Interviewer: What is the target, and where does the binder sit?

Designer: It is a cysteine-rich CPCC domain-containing protein from Gammaproteobacteria. The site spans strands bearing hydrophobic and acidic side chains, several loops and part of a helix.

Interviewer: The target sequence is: MPRHPWNEEQQAALNQRRALFATRYQHITLNKRHRVNRTACPCCGYPTIGERGRYEICGLCFWEDDGQDDDDADTCWGGPNGDYSLTEARLNVLLHDSMYHPDNNTTVTGPDTAEINAIKQALRDLYTRLPVQADADLPAAWKTILEQERTLRKARDKRWKALQAPP

The starting minibinder, 65 residues long, is: MKYDKYDELYHHIRKEMLLMGNSSPFEIYKIDDNGYVYFLAGDKKYKAKQLDENNPKKFIIEELD

Modelled complex:
């Protein structure tokens, strides 16, 4: 089996997604207390992080943005993303909805459940609608997205609490 | 005092907190002689310990009452 079947078409699709979210979603004011400042995760391409290279962790794919990108994507940096290169993480997101491969998932909590992955898909669908929104509608669209992100966090909390229950 | 070992554990704990649904900033407030790291994340307290000194990915996290 090839080391990674990540190909030019997949890279082009990721590049296109990242470009859609690169700068348009900076400084969106929701109300006096809340602003949105989002750009694309270098791994999954969705607008899940605020600023590149700041060790923010993508809520969809778990990539921790240490600044790695296309020029060194095949190199495993060995930092907060462990033994995964960015290329491997991108392939795992495409195939498994996570930077982690299911046969080599080193997290204590384990992979997201099918229920959680469905919530992630609904969230991806919401992000995908952003580019067709008029600017006047962006605050409402982002409020809906933030609610879905909260739903994702709550589902993960519920799952973790169930894992702590006695056998 | 250097915290290079705890820097690596810190990043692993950050990812685990996200998998656990807690996106709150966290603050380490105690490290004990048995190797437990105690931290606040939001209004909740936790402790974590590396189970294998050769594998920083093997650790436990427990919520404290």

Designer: All structures and binding effects here are computed, and confirming them would take experiments.

Interviewer: How would G21Q change the binder's engagement with the target?

Designer: It greatly weakens predicted engagement. The binder's loop glycine lies just within reach of target R153, R156 and D157, and the mutant has no reliable bound arrangement. There may be no room for a side chain, so glycine stays.

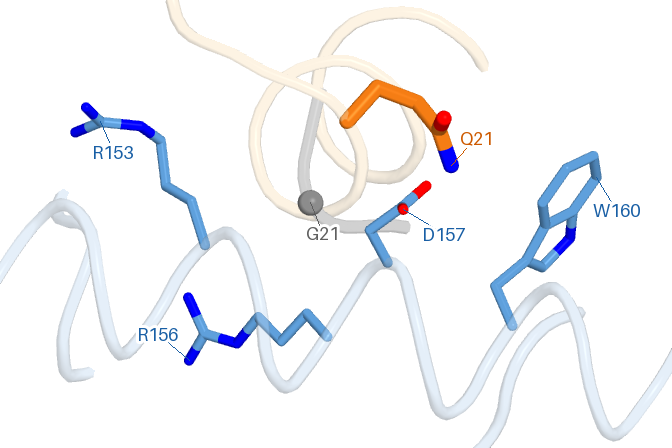
G21Q laid onto the earlier pose, with the old side chain gray, the new one orange, and target R153, R156, D157 and W160 blue. Only one of the repeated predictions is pictured each time, with dashes for its possible hydrogen bonds; only those that persist from model to model count as bonds in the text.

Interviewer: Does F59L favour or disfavour binding?

Designer: It favours predicted binding, and this mutant becomes the working design. Phenylalanine on the binder's fourth strand rests against target V108, whereas leucine only grazes it, so the contacts don't explain the gain.

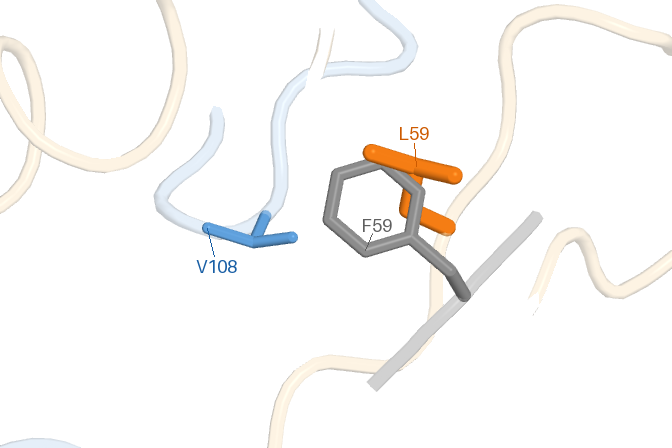
F59L beside target V108.

Interviewer: Would you expect K15G to help?

Designer: No, I expect it to hinder engagement severely. From the binder's first helix, lysine lies against target I57, F62 and Y100, and hydrogen-bonds to N81 and the backbones of F62 and P80. Glycine has no side chain to do this, and no convincing complex emerges.

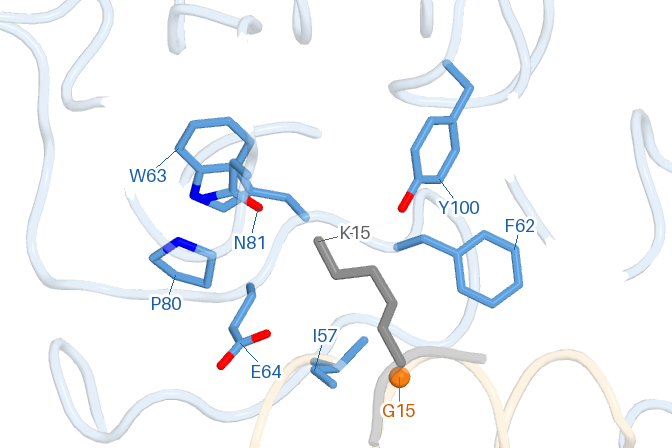
K15G among target I57, F62, P80, N81 and Y100.

Interviewer: Would R14L help or hurt the interaction?

Designer: Hurt, badly, by prediction. Arginine forms a salt bridge with target E64, hydrogen-bonds to the Y55 backbone and leans on I57. The mutant cannot be placed with confidence, probably because leucine supplies neither polar link.

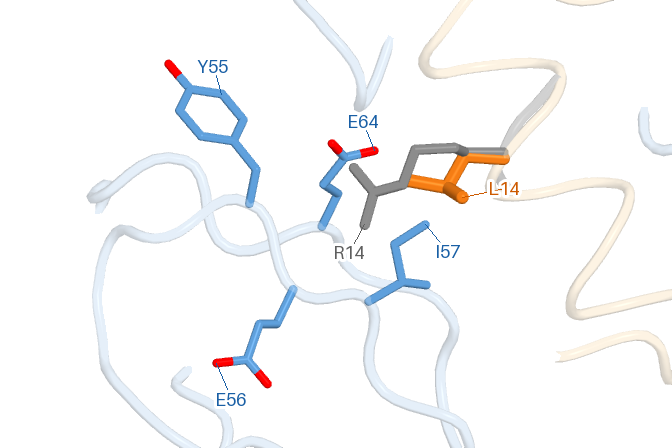
R14L near target Y55, I57 and E64.

Interviewer: How does K15I look for binding?

Designer: Very poor; modelled binding deteriorates sharply, with no dependable pose. Isoleucine offers hydrophobic bulk but lacks the amino group that reaches target N81 and the nearby backbone, which suggests bulk alone is insufficient.

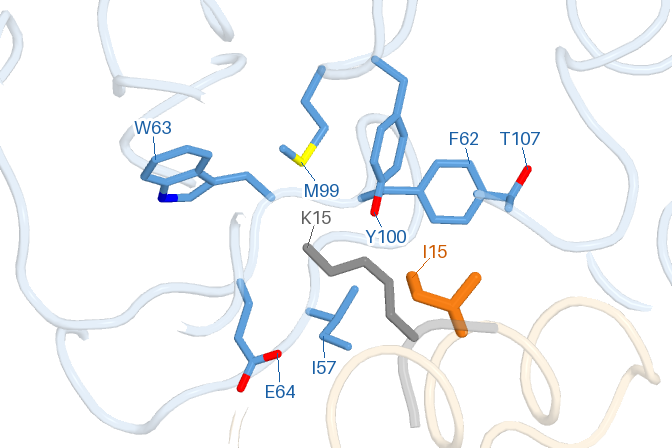
K15I among target I57, F62, E64 and Y100.

Interviewer: How would K57H change engagement?

Designer: It strengthens predicted engagement and joins the working design. The binder's loop lysine rests on target T106, while histidine only brushes G82, D83 and T106. Such light contacts leave the reason unclear.

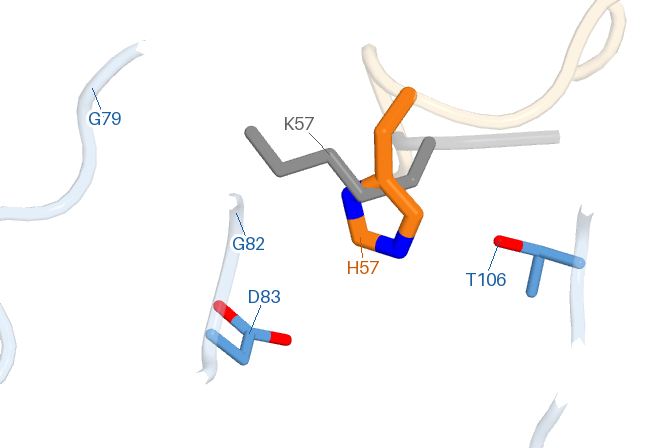
K57H near target G82, D83 and T106.

Interviewer: Does L19I favour or disfavour binding?

Designer: Neither appreciably, as computed, so leucine stays. Both side chains sit against target F62 and T107, as their similar size and hydrophobicity would suggest. Binder K15 gains a hydrogen bond to target Y100 without evident benefit.

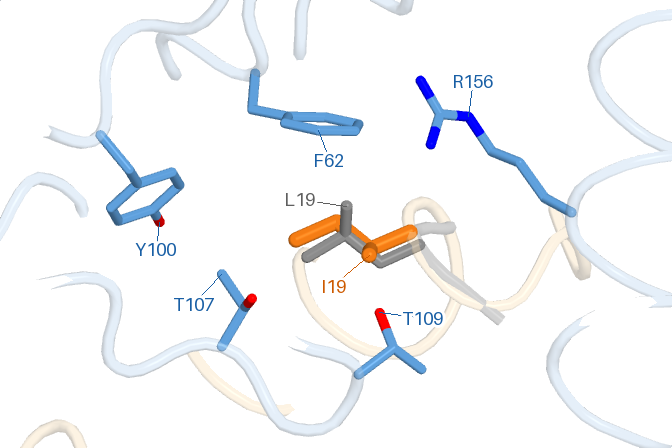
L19I near target F62, Y100 and T107.

Interviewer: Would you expect Y3W to help?

Designer: Yes, it is predicted to help, and it is carried forward. Tyrosine in this binder loop lies against target Y55, G79 and P80 and hydrogen-bonds to Y55. Tryptophan gives up that bond but keeps the packing, and binder E8 now meets target G79. The broader ring may cover this patch better.

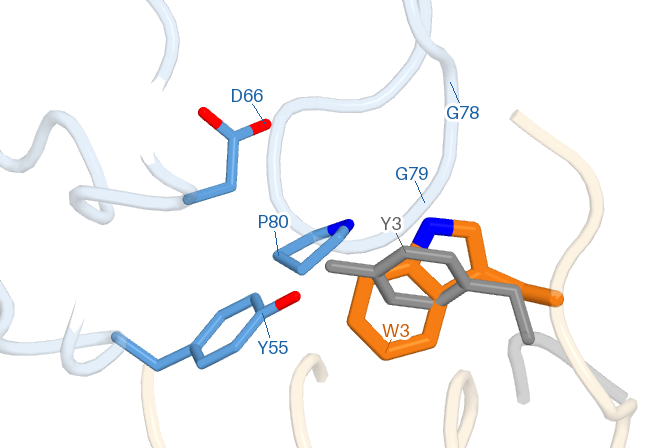
Y3W beside target Y55, G79 and P80.

Interviewer: Would L59A help or hurt?

Designer: It hurts predicted binding greatly. Leucine's light touch on target V108 disappears, and binder W3 loses its contacts with target Y55, G79 and P80, although binder H57 gains a hydrogen bond to the target's G82 backbone. Leucine stays; its bulk may help seat the whole binder.

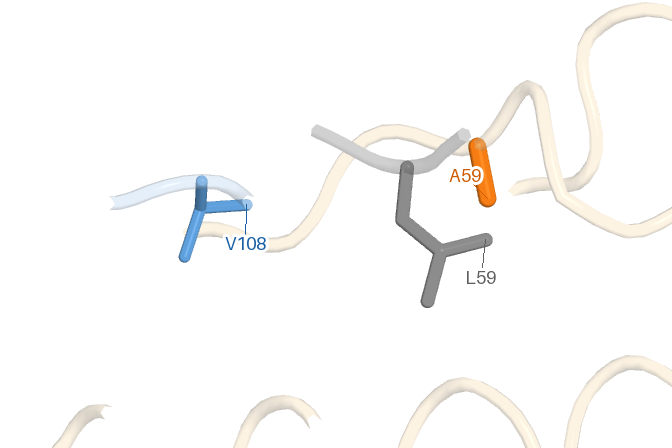
L59A beside target V108.

Interviewer: How does L19I look now that the binder has W3?

Designer: Unremarkable, with modelled binding about unchanged, so it is not adopted. Isoleucine keeps the contacts with target F62 and T107 and adds T109, while binder K15 again bonds to target Y100. Extra contacts need not mean a better design.

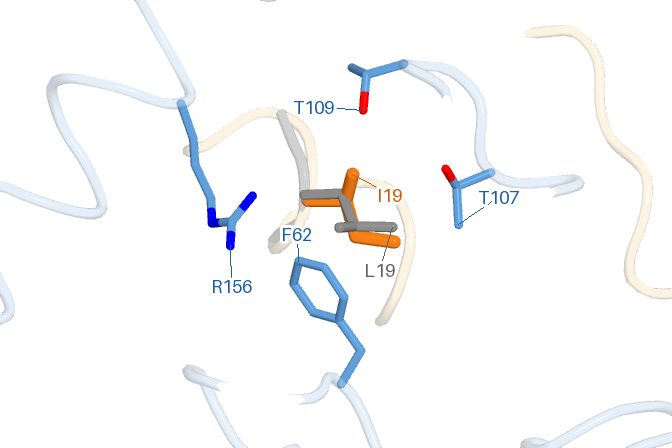
L19I near target F62, T107 and T109.

Interviewer: How would F26V change engagement?

Designer: It strengthens computed engagement and enters the working design. Neither residue, on the binder's first strand, makes lasting contact with the target. Elsewhere, binder K15 gains packing against target E64, and binder M20 gains a backbone-to-backbone hydrogen bond with target D157. The effect is presumably indirect, perhaps through the binder's fold.

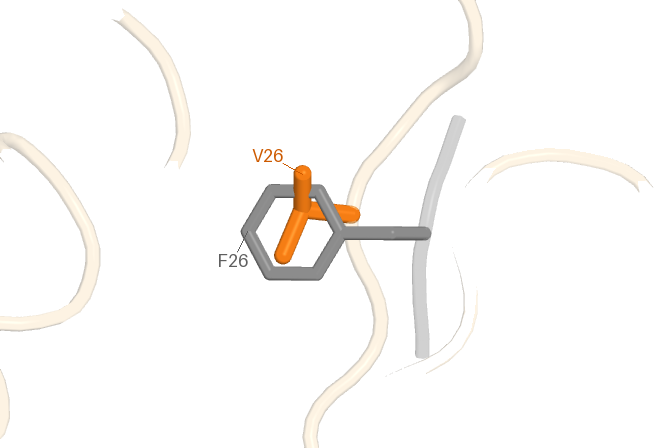
F26V, with no target residue close enough to draw.

Interviewer: Does E8V favour or disfavour binding?

Designer: It is predicted to do neither, so glutamate stays. Either residue at this helix position meets target G79. Binder H12 gains contacts with target P80 and N81, and binder E16 trades target T107 for T106, while binder L19 and M20 lose target T107 and V108 respectively. These shifts may cancel out.

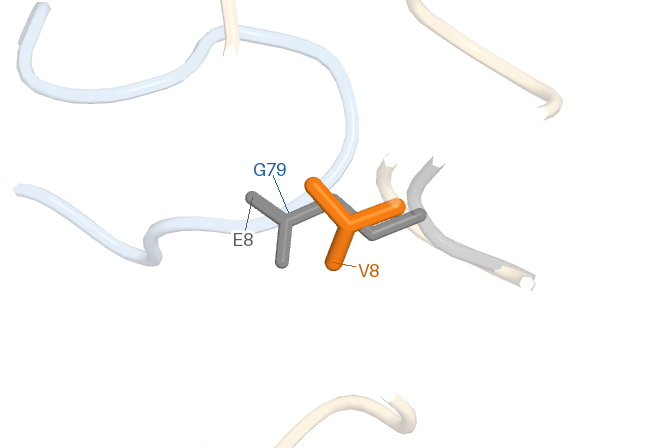
E8V beside target G79.

Interviewer: Would you expect L19Y to help?

Designer: No, I expect it to hinder engagement. Tyrosine keeps leucine's contacts with target F62 and T107 and reaches Y100 and R156, but binder H12 loses its hydrogen bond to the target's G79 backbone. The larger ring may nudge the helix out of place, so leucine remains.

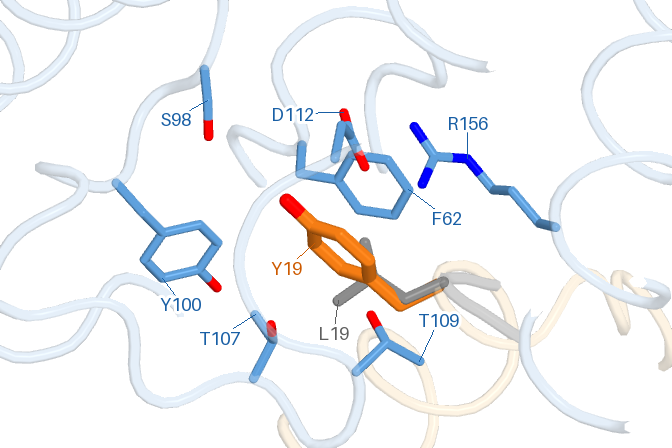
L19Y among target F62, Y100, T107 and R156.

Interviewer: Would K15E help or hurt?

Designer: Hurt, severely, in the predictions, which yield no trustworthy complex. Lysine lies against target I57 and E64 and donates hydrogen bonds to N81 and the F62 and P80 backbones. Glutamate would bring negative charge beside E64 and, like glycine and isoleucine, cannot replace those bonds, the likely shared problem.

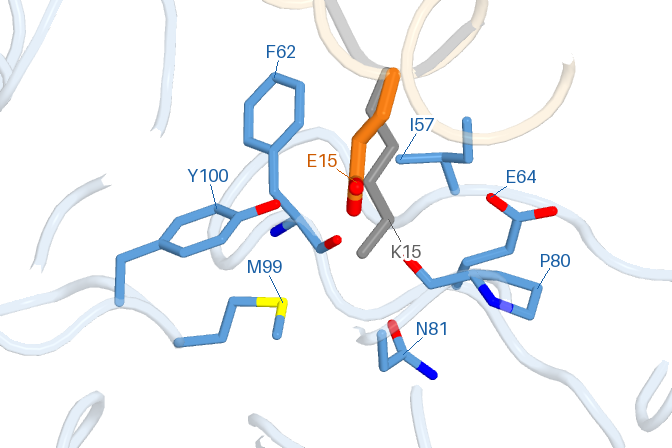
K15E laid onto the earlier pose, near target I57, F62, E64, P80 and N81.

Interviewer: How does H11R look for binding?

Designer: Very poor; predicted binding falls steeply. Histidine on the binder's helix nestles against target Y55, E64 and P80 and hydrogen-bonds to E64. Arginine keeps those neighbours and forms a salt bridge with E64, yet binder H12 loses its bond to target G79, and binder M20 leaves target V108. Accommodating the longer side chain may disturb the wider interface.

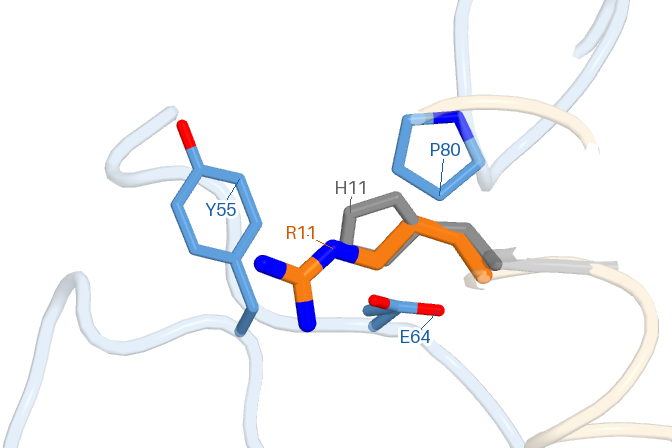
H11R beside target Y55, E64 and P80.

Interviewer: How would H11N change engagement?

Designer: It weakens modelled engagement. Asparagine only skims target Y55, E64 and P80, without the hydrogen bond, and binder E8 and H12 lose their links to target G79. Histidine stays, apparently fitting better than either a longer or a smaller side chain.

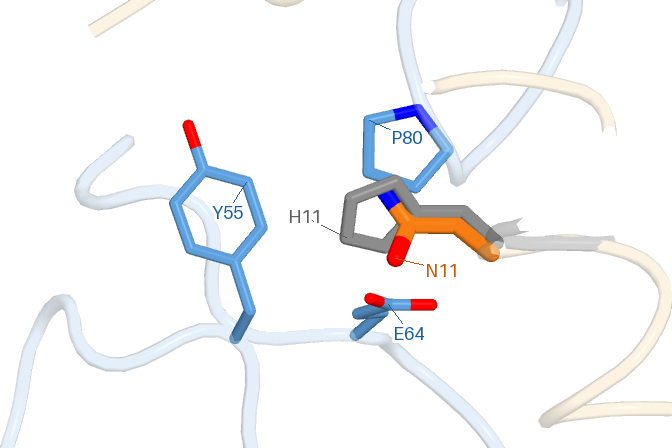
H11N beside target Y55, E64 and P80.

Interviewer: Does L59Y favour or disfavour binding?

Designer: It disfavours predicted binding, so leucine is kept. Both residues just graze target V108, but the mutant loses binder H12's hydrogen bond to the target's G79 backbone. With phenylalanine and alanine also behind leucine, a medium aliphatic side chain seems to suit this position.

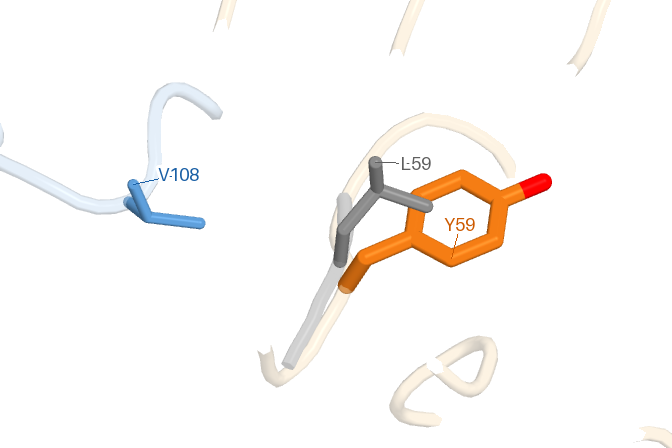
L59Y beside target V108.

Interviewer: Which design ranks best overall?

Designer: The one carrying Y3W, F26V, K57H and F59L. It is predicted to bind far better than the start, with a confidently modelled interface. Its sequence is: MKWDKYDELYHHIRKEMLLMGNSSPVEIYKIDDNGYVYFLAGDKKYKAKQLDENNPHKLIIEELD

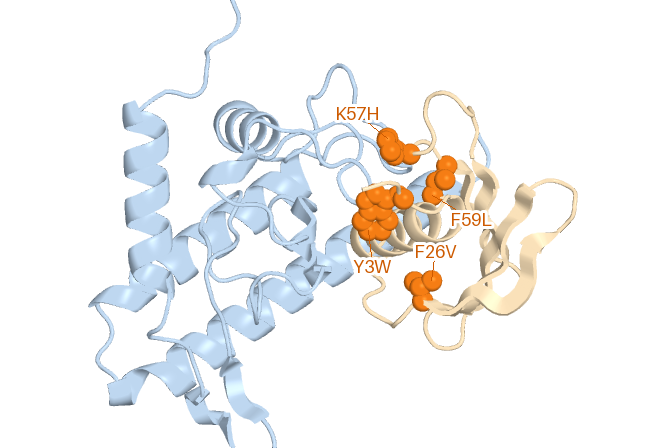
The whole final complex, with the target pale blue, the binder pale orange and the side chains that differ from the start as orange spheres.

Interviewer: What does this target want from a binder?

Designer: The predictions favour a helix presenting H11, R14 and K15 around target E64: histidine for a close fit and a hydrogen bond, arginine for a salt bridge, and lysine to reach target N81 and backbone oxygens. Further along, the binder's hydrophobic L18 and L19 cover target F62, with isoleucine tolerated at 19. Binder E16 and M20 meet target V108, though neither is varied here.

Beyond the helix, they favour binder tryptophan at 3 against target Y55, G79 and P80, along with glycine at 21, valine at 26, histidine at 57 and leucine at 59. They disfavour removing the positive side chains at 14 and 15, arginine or asparagine at 11, tyrosine at 19, glutamine at 21, and either a tiny or an aromatic side chain at 59.